# Shaping a minibinder against 8-oxo-dGTP diphosphatase

The target is 8-oxo-dGTP diphosphatase: MKRLHIVAAIILNAEKSQVFITKRPDKVHKGGFWEFPGGKVEAGESAEQALIRELNEEIGINSTELDIFESLSHDYPDKSLYFDFFTVTQFDNQPYGKEGQEGLWVSISSLKEYEFPEANVPVLNKVVEQFSS

The starting binder is: GLSKKSQEVLKELKKLYEKNKKKLEKKFPKVDFKKILEGFEELLKLFEEKKEEGIEKALDEAFDKVFEKMNEDQKKAFNYMYYQFYLLTLLFFN

Modelled complex:
Amino acid sequence: MKRLHIVAAIILNAEKSQVFITKRPDKVHKGGFWEFPGGKVEAGESAEQALIRELNEEIGINSTELDIFESLSHDYPDKSLYFDFFTVTQFDNQPYGKEGQEGLWVSISSLKEYEFPEANVPVLNKVVEQFSS
Amino acid sequence: GLSKKSQEVLKELKKLYEKNKKKLEKKFPKVDFKKILEGFEELLKLFEEKKEEGIEKALDEAFDKVFEKMNEDQKKAFNYMYYQFYLLTLLFFN
């Protein structure tokens, strides 16, 4: 069974009141949507290894604690899209759009004001539900 | 014609549209989604011509060619659906 495995990070500040999100430049396809930073798991990587690598490459942080938050799969005959979302609460350096993307800390209470791809809405809802106070 | 893989991608994208039809038509009320789906069909045709040069590069180039022909309302709807199309294409062609 062929599997495309995606990992993504819900990067929280110390108070868990803000999440760091990124937006690709408008000239790139998929531009204009906010997203949780991450990418594809490559051959020979664990999910955690892939996310640590992607976060360093994309936003310049060295992640030290990753906790699984939500796993989703979308199954087709002989194929699967598989997503692992992690909360990331401990890291070195300050996150920024290292690949030219826009990066922003946003409050949990305002997170739904940002446009995310439709596929991310269930995870977005869970983030707001779990971390709203 | 489209390859079997491209037909399957388009079939799955059409299923996604039908499942979310009311939401999509409410979000983009001035958009004819038949034309949006025809845009993804054209994208797949262009993608297949160049996929051997790299799947993501071929997708980027095909996207740009289809996208630039669209009016502003069509561009918003096309871009809104593109992420799922992109993932399906990676899944079926990798």

All structures and outcomes described here come from computation, and none has been measured in the laboratory.

## Helix 4 and the target's loops

The first variant combines Glu38Lys and Asn79Arg in the binder. Glu38, on helix 2, makes no lasting contact with the target, while Asn79, on helix 4, hydrogen-bonds to the backbone of target Lys30 and Gly31. Predicted affinity is essentially unchanged, and the starting design remains the running best. Arg79 bonds to the backbone of target Asp26 and rests against Gly31, apparently an even trade.

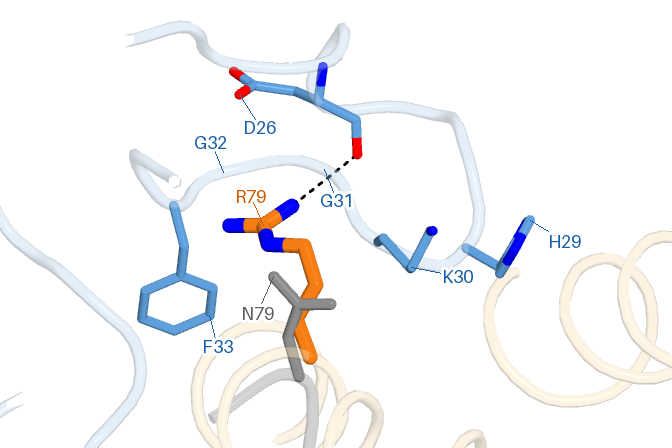
Asn79Arg near target Asp26, Lys30 and Gly31, with the old side chain in gray, the new one in orange and target residues in blue. In every panel, a dashed line is a polar contact in that particular model; the text counts only contacts that most of the models share.

Asn79Arg, again replacing those backbone bonds, is next paired with Phe92Tyr, at a helix 4 ring that lies against target Lys79. The variant ranks about level and is not kept. Arg79 leans on target Gly31, and Tyr92 preserves the ring's contact, so its hydroxyl seems to add little.

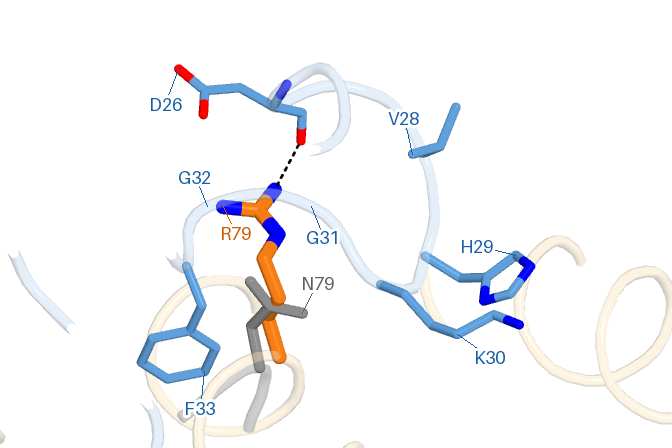
Asn79Arg beside target Asp26 and the stretch from Val28 to Phe33.

Phe67Tyr, Asn79Met, Tyr80Phe and Gln84Asn come together. Phe67, on helix 3, has no regular partner, and Asn79 holds the target's loop backbone. Tyr80 sits against target Phe33 and Glu118, hydrogen-bonding to the latter, while Gln84 grazes target Tyr76, Leu81 and Ala119. The set is predicted to strengthen binding and becomes the running best.

Met79 now lies against target His29 and Phe33. Phe80 settles among target Phe33, Phe116, Pro117, Glu118 and Val121, with a main-chain hydrogen bond to the backbone of Glu118. Asn84 bonds to that glutamate and meets target Ala119, and Tyr67 brushes target Val28. Elsewhere, binder Tyr83 reaches target Ala119, and target Glu118 exchanges a salt bridge with binder Lys23 for a hydrogen bond with binder Asn20. Better nonpolar packing between the loops is a plausible cause, though no single mutation can take the credit.

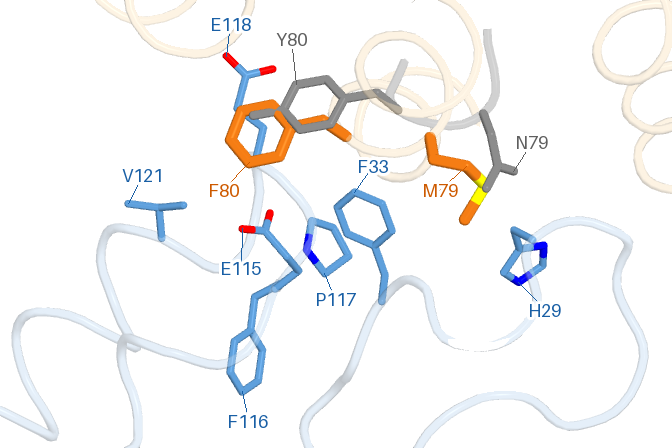
Tyr80Phe and Asn79Met with target His29, Phe33, Pro117, Glu118 and Val121.

## Contacts with the target's strands

Met81Leu and Leu91Asp both alter helix 4. Met81 only skims target Glu118, whereas Leu91 nestles among target Leu4, Tyr76, Lys79 and Ser80. Predicted affinity decreases sharply, and both are dropped. No reliable bound arrangement emerges, possibly because a carboxylate is costly to bury in this largely nonpolar site.

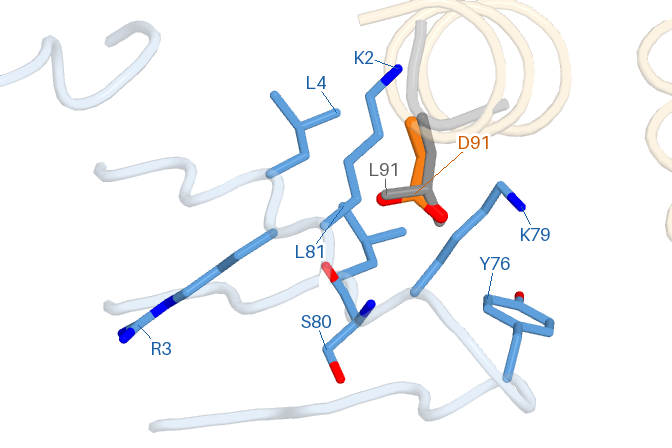
Leu91Asp laid onto the earlier design's pose, near target Leu4, Tyr76, Lys79 and Ser80.

Another variant carries Glu56Tyr, Tyr67Met, Phe93Tyr and Asn94Gly. In the running best, Glu56 on helix 3 forms a salt bridge with target Lys40, and Tyr67 brushes target Val28. Phe93 grazes target Lys2, to which the terminal Asn94 makes a backbone hydrogen bond. This variant ranks far lower and is discarded. The binder cannot be placed with confidence; losing the salt bridge may contribute, but the mutations cannot be separated.

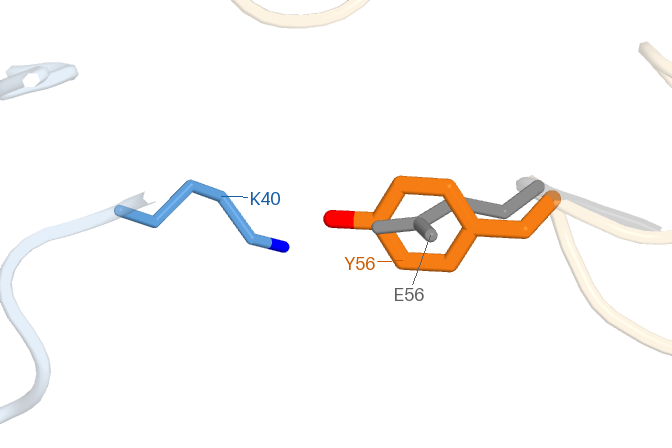
Glu56Tyr laid onto the earlier design's pose, beside target Lys40.

## Around target Glu118

Leu24Ile, on helix 1, is tried with Tyr67Ala. The old side chains make only glancing contacts, with target Glu118 and Val28 respectively. The pair is predicted to weaken binding greatly and is not kept. Neither new residue holds on to the target, and binder Asn20, Met79 and Phe80 lose their respective contacts with target Glu118, Phe33 and Phe116. One or both old residues may therefore help to position their neighbors.

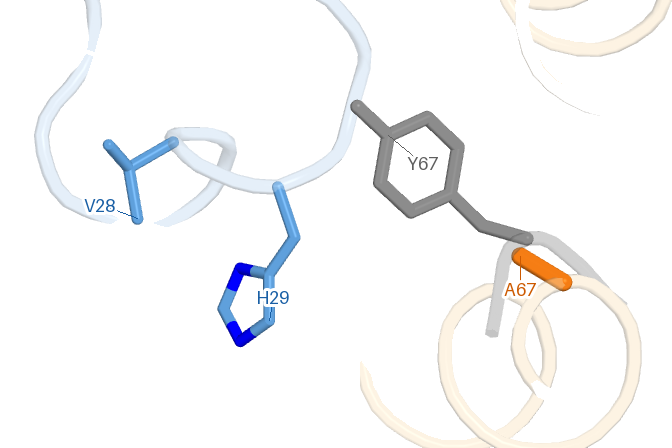
Tyr67Ala near target Val28 and His29.

Leu24Lys changes the same leucine beside target Glu118, accompanied by Thr89Val at a helix 4 position with no steady partner. Predicted affinity increases, and both mutations enter the running best. Lys24 lies along target Glu118 and forms a salt bridge with it, while Val89 stays off the interface. The charge pair probably outweighs the loss of binder Asn20's bond to that glutamate and Phe80's contact with target Phe116, although Val89 could also contribute.

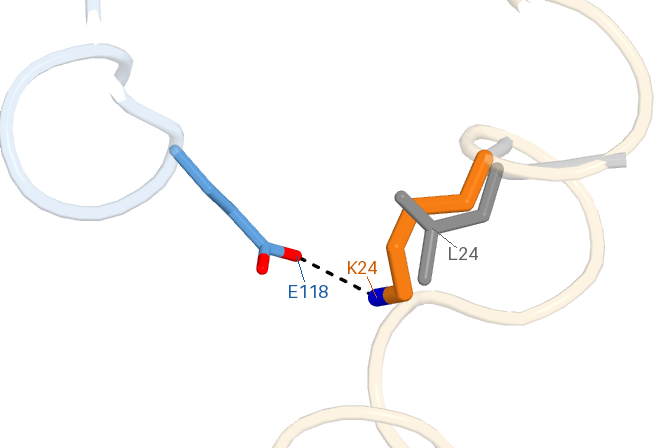
Leu24Lys beside target Glu118.

## The two ends of helix 4

Asp64Asn alters a helix 3 residue without a stable target contact, and Leu90Gln replaces a leucine resting on target Leu4. Together they rank far lower, leaving the running best as it is. Asn64 remains unengaged, Gln90 scarcely reaches target Leu4, and packing is lost between binder Lys24 and target Glu118 and between binder Phe80 and target Pro117. A polar amide is probably a poor partner for the target's leucine.

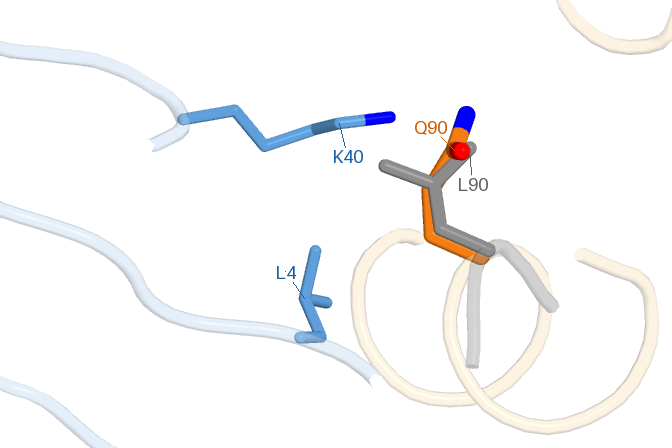
Leu90Gln with target Leu4 and Lys40.

Glu72Trp and Leu91Gln sit at opposite ends of helix 4. Glu72 has no persistent partner, while Leu91 here contacts target Tyr76, Lys79 and Ser80. A large decrease in predicted affinity follows, and neither is retained. The model finds no convincing complex, which again suggests that position 91 needs a nonpolar side chain, though the tryptophan may share the blame.

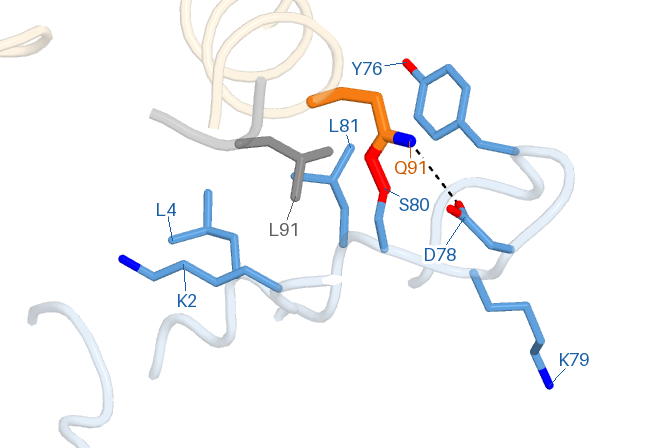
Leu91Gln among target Leu4, Tyr76, Lys79 and Ser80.

Asn20Met, at a helix 1 residue now just grazing target Glu118, comes with Glu72Asp at the unengaged glutamate. Binding is predicted to weaken substantially, so the variant is set aside. Met20 still grazes the same residue and Asp72 finds no partner; the contacts do not explain the result.

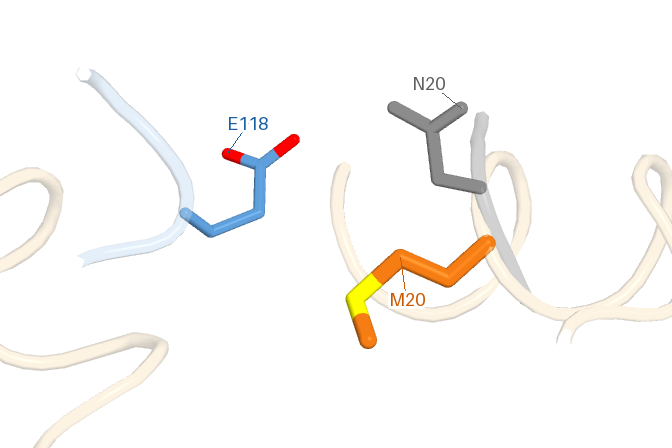
Asn20Met beside target Glu118.

Glu72Tyr and Lys75Val replace charged residues early in helix 4, neither in steady contact with the target. The variant ranks far below the running best and is dropped. It has no dependable bound pose to inspect, but valine favors helices less than lysine does, so the binder's own structure may suffer.

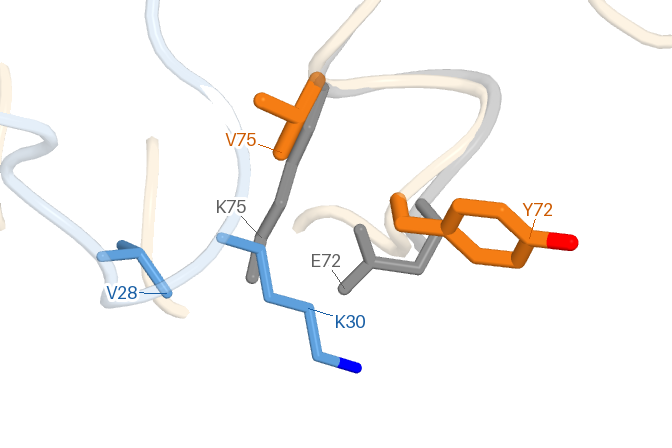
Glu72Tyr and Lys75Val laid onto the earlier design's pose, near target Val28 and Lys30.

## The nonpolar face and its supporting helices

Leu37Phe, off the interface on helix 2, is combined with Phe80Tyr, at the ring lying among target Phe33, Pro117, Glu118 and Val121. Predicted affinity hardly moves, and the running best stands. Phe37 makes no steady contact, and Tyr80 keeps the same packing and main-chain hydrogen bond. Either ring seems to fit, so removing this hydroxyl is unlikely to explain the earlier gain by itself.

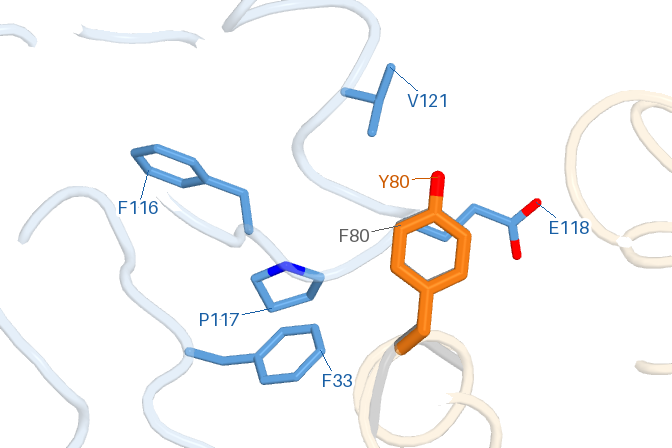
Phe80Tyr with target Phe33, Phe116, Pro117, Glu118 and Val121.

Next come Asp60Glu, Phe63Gly and Tyr67Phe on helix 3, together with Leu91Pro. Asp60 and Phe63 currently lack regular partners, Tyr67 skims target Val28, Lys30 and Gly31, and Leu91 meets target Tyr76, Lys79 and Ser80. The combination ranks much lower and is not carried forward.

New contacts do form: Glu60 makes a salt bridge with target Lys27 and touches His29, binder Tyr82 packs against and bonds to that histidine, and Phe67 meets target Val28. Pro91 contacts target Lys79 and Leu81 but not Tyr76. Proline and glycine both tend to destabilize helices, which may outweigh these additions.

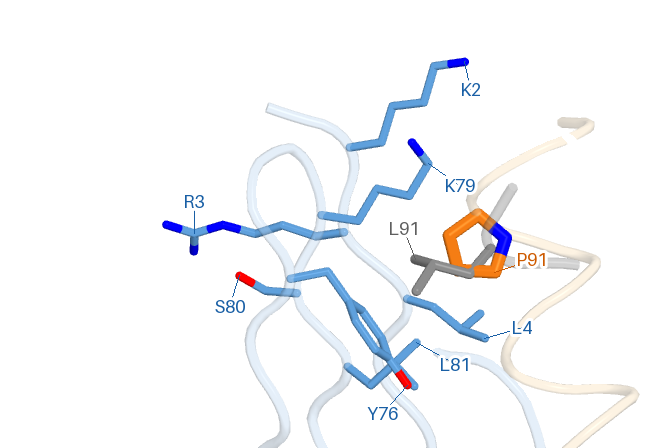
Leu91Pro near target Tyr76, Lys79, Ser80 and Leu81.

Leu13Phe and Lys23Glu change helix 1 residues that have no sustained target contact in the running best. This pair is predicted to strengthen binding, and both are carried forward. Neither new side chain engages the target, although the salt bridge between binder Glu56 and target Lys40 reappears. An indirect effect on helix packing or surface charge is possible, but the local contacts offer no explanation.

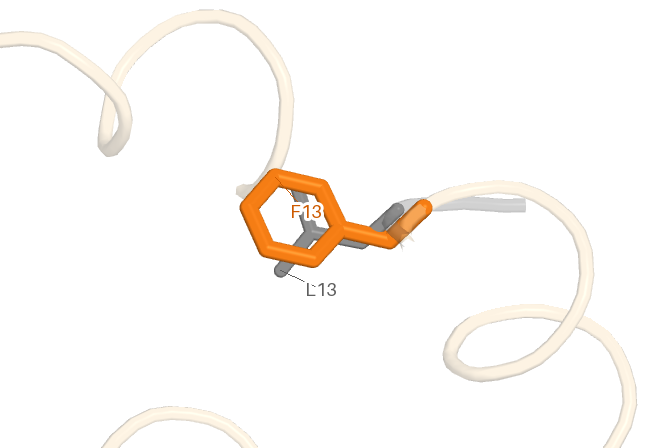
Leu13Phe, with no target residue close enough to be drawn.

Phe85Leu, at a helix 4 position without a target partner, accompanies Leu91Ala, where the leucine now contacts target Leu4, Tyr76, Lys79 and Ser80. Predicted affinity decreases, and the variant is not kept. Leu85 stays unengaged, and Ala91 only just reaches target Leu4 and Lys79. Binder Asn84 gains a bond to target Glu118, but binder Leu87 loses target Ile6 and Leu81, and binder Asn94 releases target Lys2. Alanine seems too small to seat this end of the helix.

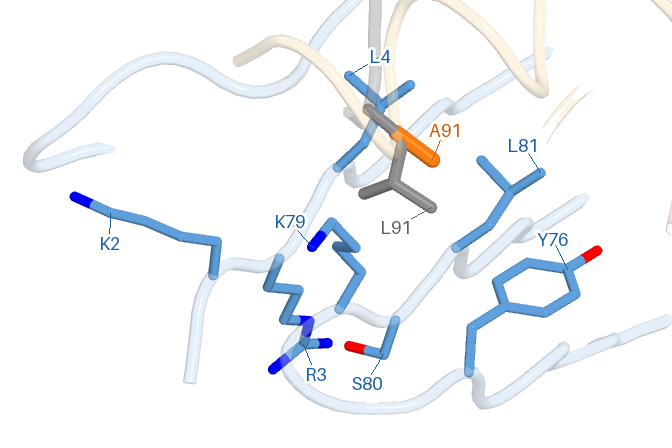
Leu91Ala with target Lys2, Leu4, Tyr76, Lys79 and Leu81.

Leu91Phe puts a ring into that same site, while Glu56Asp shortens the side chain paired with target Lys40. The variant ranks far lower and is discarded. Phe91 retains the leucine's partners and adds target Leu81, but Asp56 loses the salt bridge. The shorter acid's reach may be the problem, or the ring may fit less well than its contacts suggest.

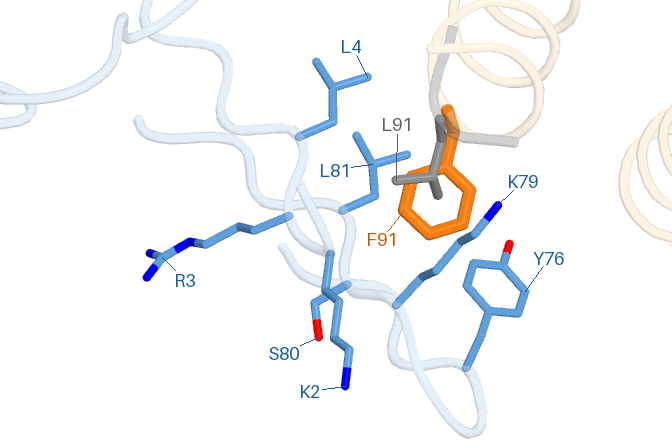
Leu91Phe among target Leu4, Tyr76, Lys79, Ser80 and Leu81.

## The flanks near target Lys30 and Glu118

Lys24Phe replaces the lysine paired with target Glu118, and Asp64Glu lengthens a residue now grazing target Lys30. They are predicted to weaken binding markedly, and the running best is unchanged. Phe24 still rests on the target glutamate but cannot pair with its charge, Glu64 brushes target Val28, and binder Phe63 loses its packing against target Lys30. Binder Asn84, Leu87 and Leu91 gain contacts with target Glu118, Leu4 and Lys2 respectively, apparently too little to offset those losses.

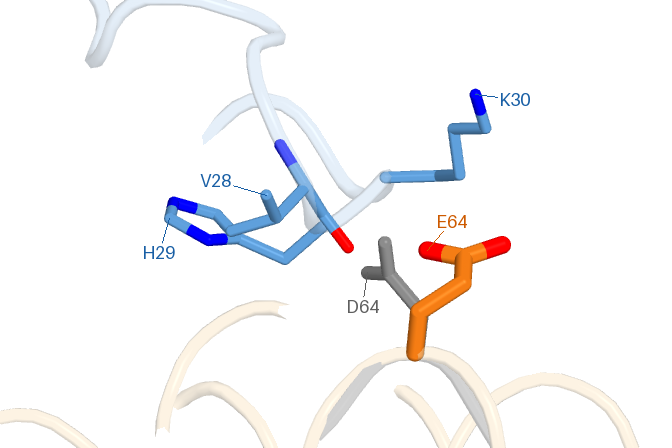
Asp64Glu near target Val28, His29 and Lys30.

Asp64Tyr changes the same aspartate beside target Lys30, and Phe80Arg replaces the ring among target Phe33, Pro117, Glu118 and Val121. Predicted affinity decreases steeply, and neither is kept. Tyr64 leans on target Val28, while binder Phe63 again loses target Lys30. Arg80 still touches target Phe33 and Glu118, and adds a salt bridge to target Glu115 and a bond to the backbone of target Phe116. It gives up target Pro117, Val121 and the main-chain bond to Glu118, suggesting that its polar contacts substitute poorly for a seated ring.

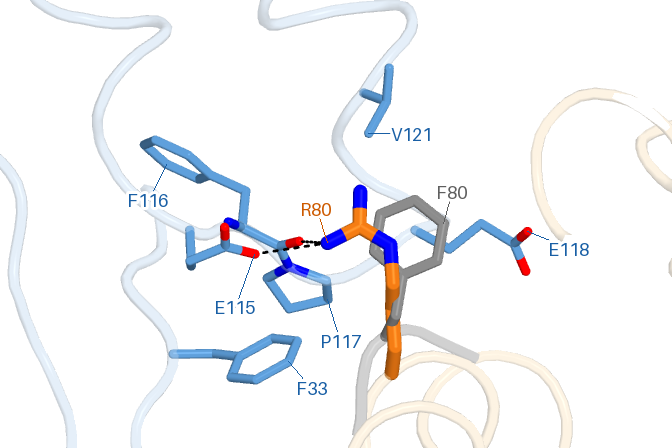
Phe80Arg with target Phe33, Glu115, Phe116, Pro117, Glu118 and Val121.

## The interface as a whole

The best design overall carries Leu13Phe, Lys23Glu, Leu24Lys, Phe67Tyr, Asn79Met, Tyr80Phe, Gln84Asn and Thr89Val. It ranks far higher than the start, and its interface is predicted with confidence.

Its sequence is: GLSKKSQEVLKEFKKLYEKNKKEKEKKFPKVDFKKILEGFEELLKLFEEKKEEGIEKALDEAFDKVYEKMNEDQKKAFMFMYYNFYLLVLLFFN

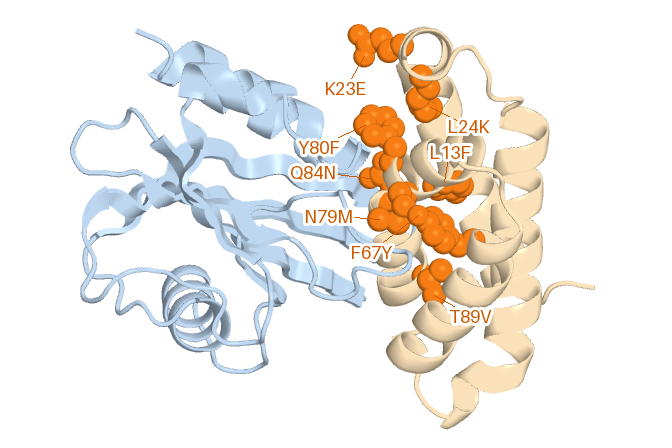
The whole final complex, with the target in pale blue, the binder in pale orange and side chains that differ from the start as orange spheres.

The predictions favor a largely nonpolar helix 4 spanning the target's loops and strands. At the loops, they favor Phe or Tyr at binder position 80, with Met79 against target Lys30 and Phe33, Tyr83 against target Pro117 and Ala119, and Asn84 beside that alanine. Over the strands they favor leucines: Leu87 on target Ile6, Leu81 and Phe83, Leu88 on target Tyr76, Leu90 on target Leu4, and Leu91 among target Leu4, Tyr76, Lys79 and Ser80. Every variant replacing Leu91 ranks lower, though each also carries other changes.

Around this core, the favored design pairs binder Lys24, Lys27 and Glu56 with target Glu118, Glu115 and Lys40 respectively, while binder Phe63 and Tyr67 hold target Lys30 and His29. The predictions argue against polar side chains at binder positions 90 and 91, arginine at 80, helix-breaking residues, and removing the salt bridges at 24 and 56. They also counsel care with binder Asp64, Tyr67 and Glu72, since variants replacing them rank far lower even where their direct contacts are slight or absent.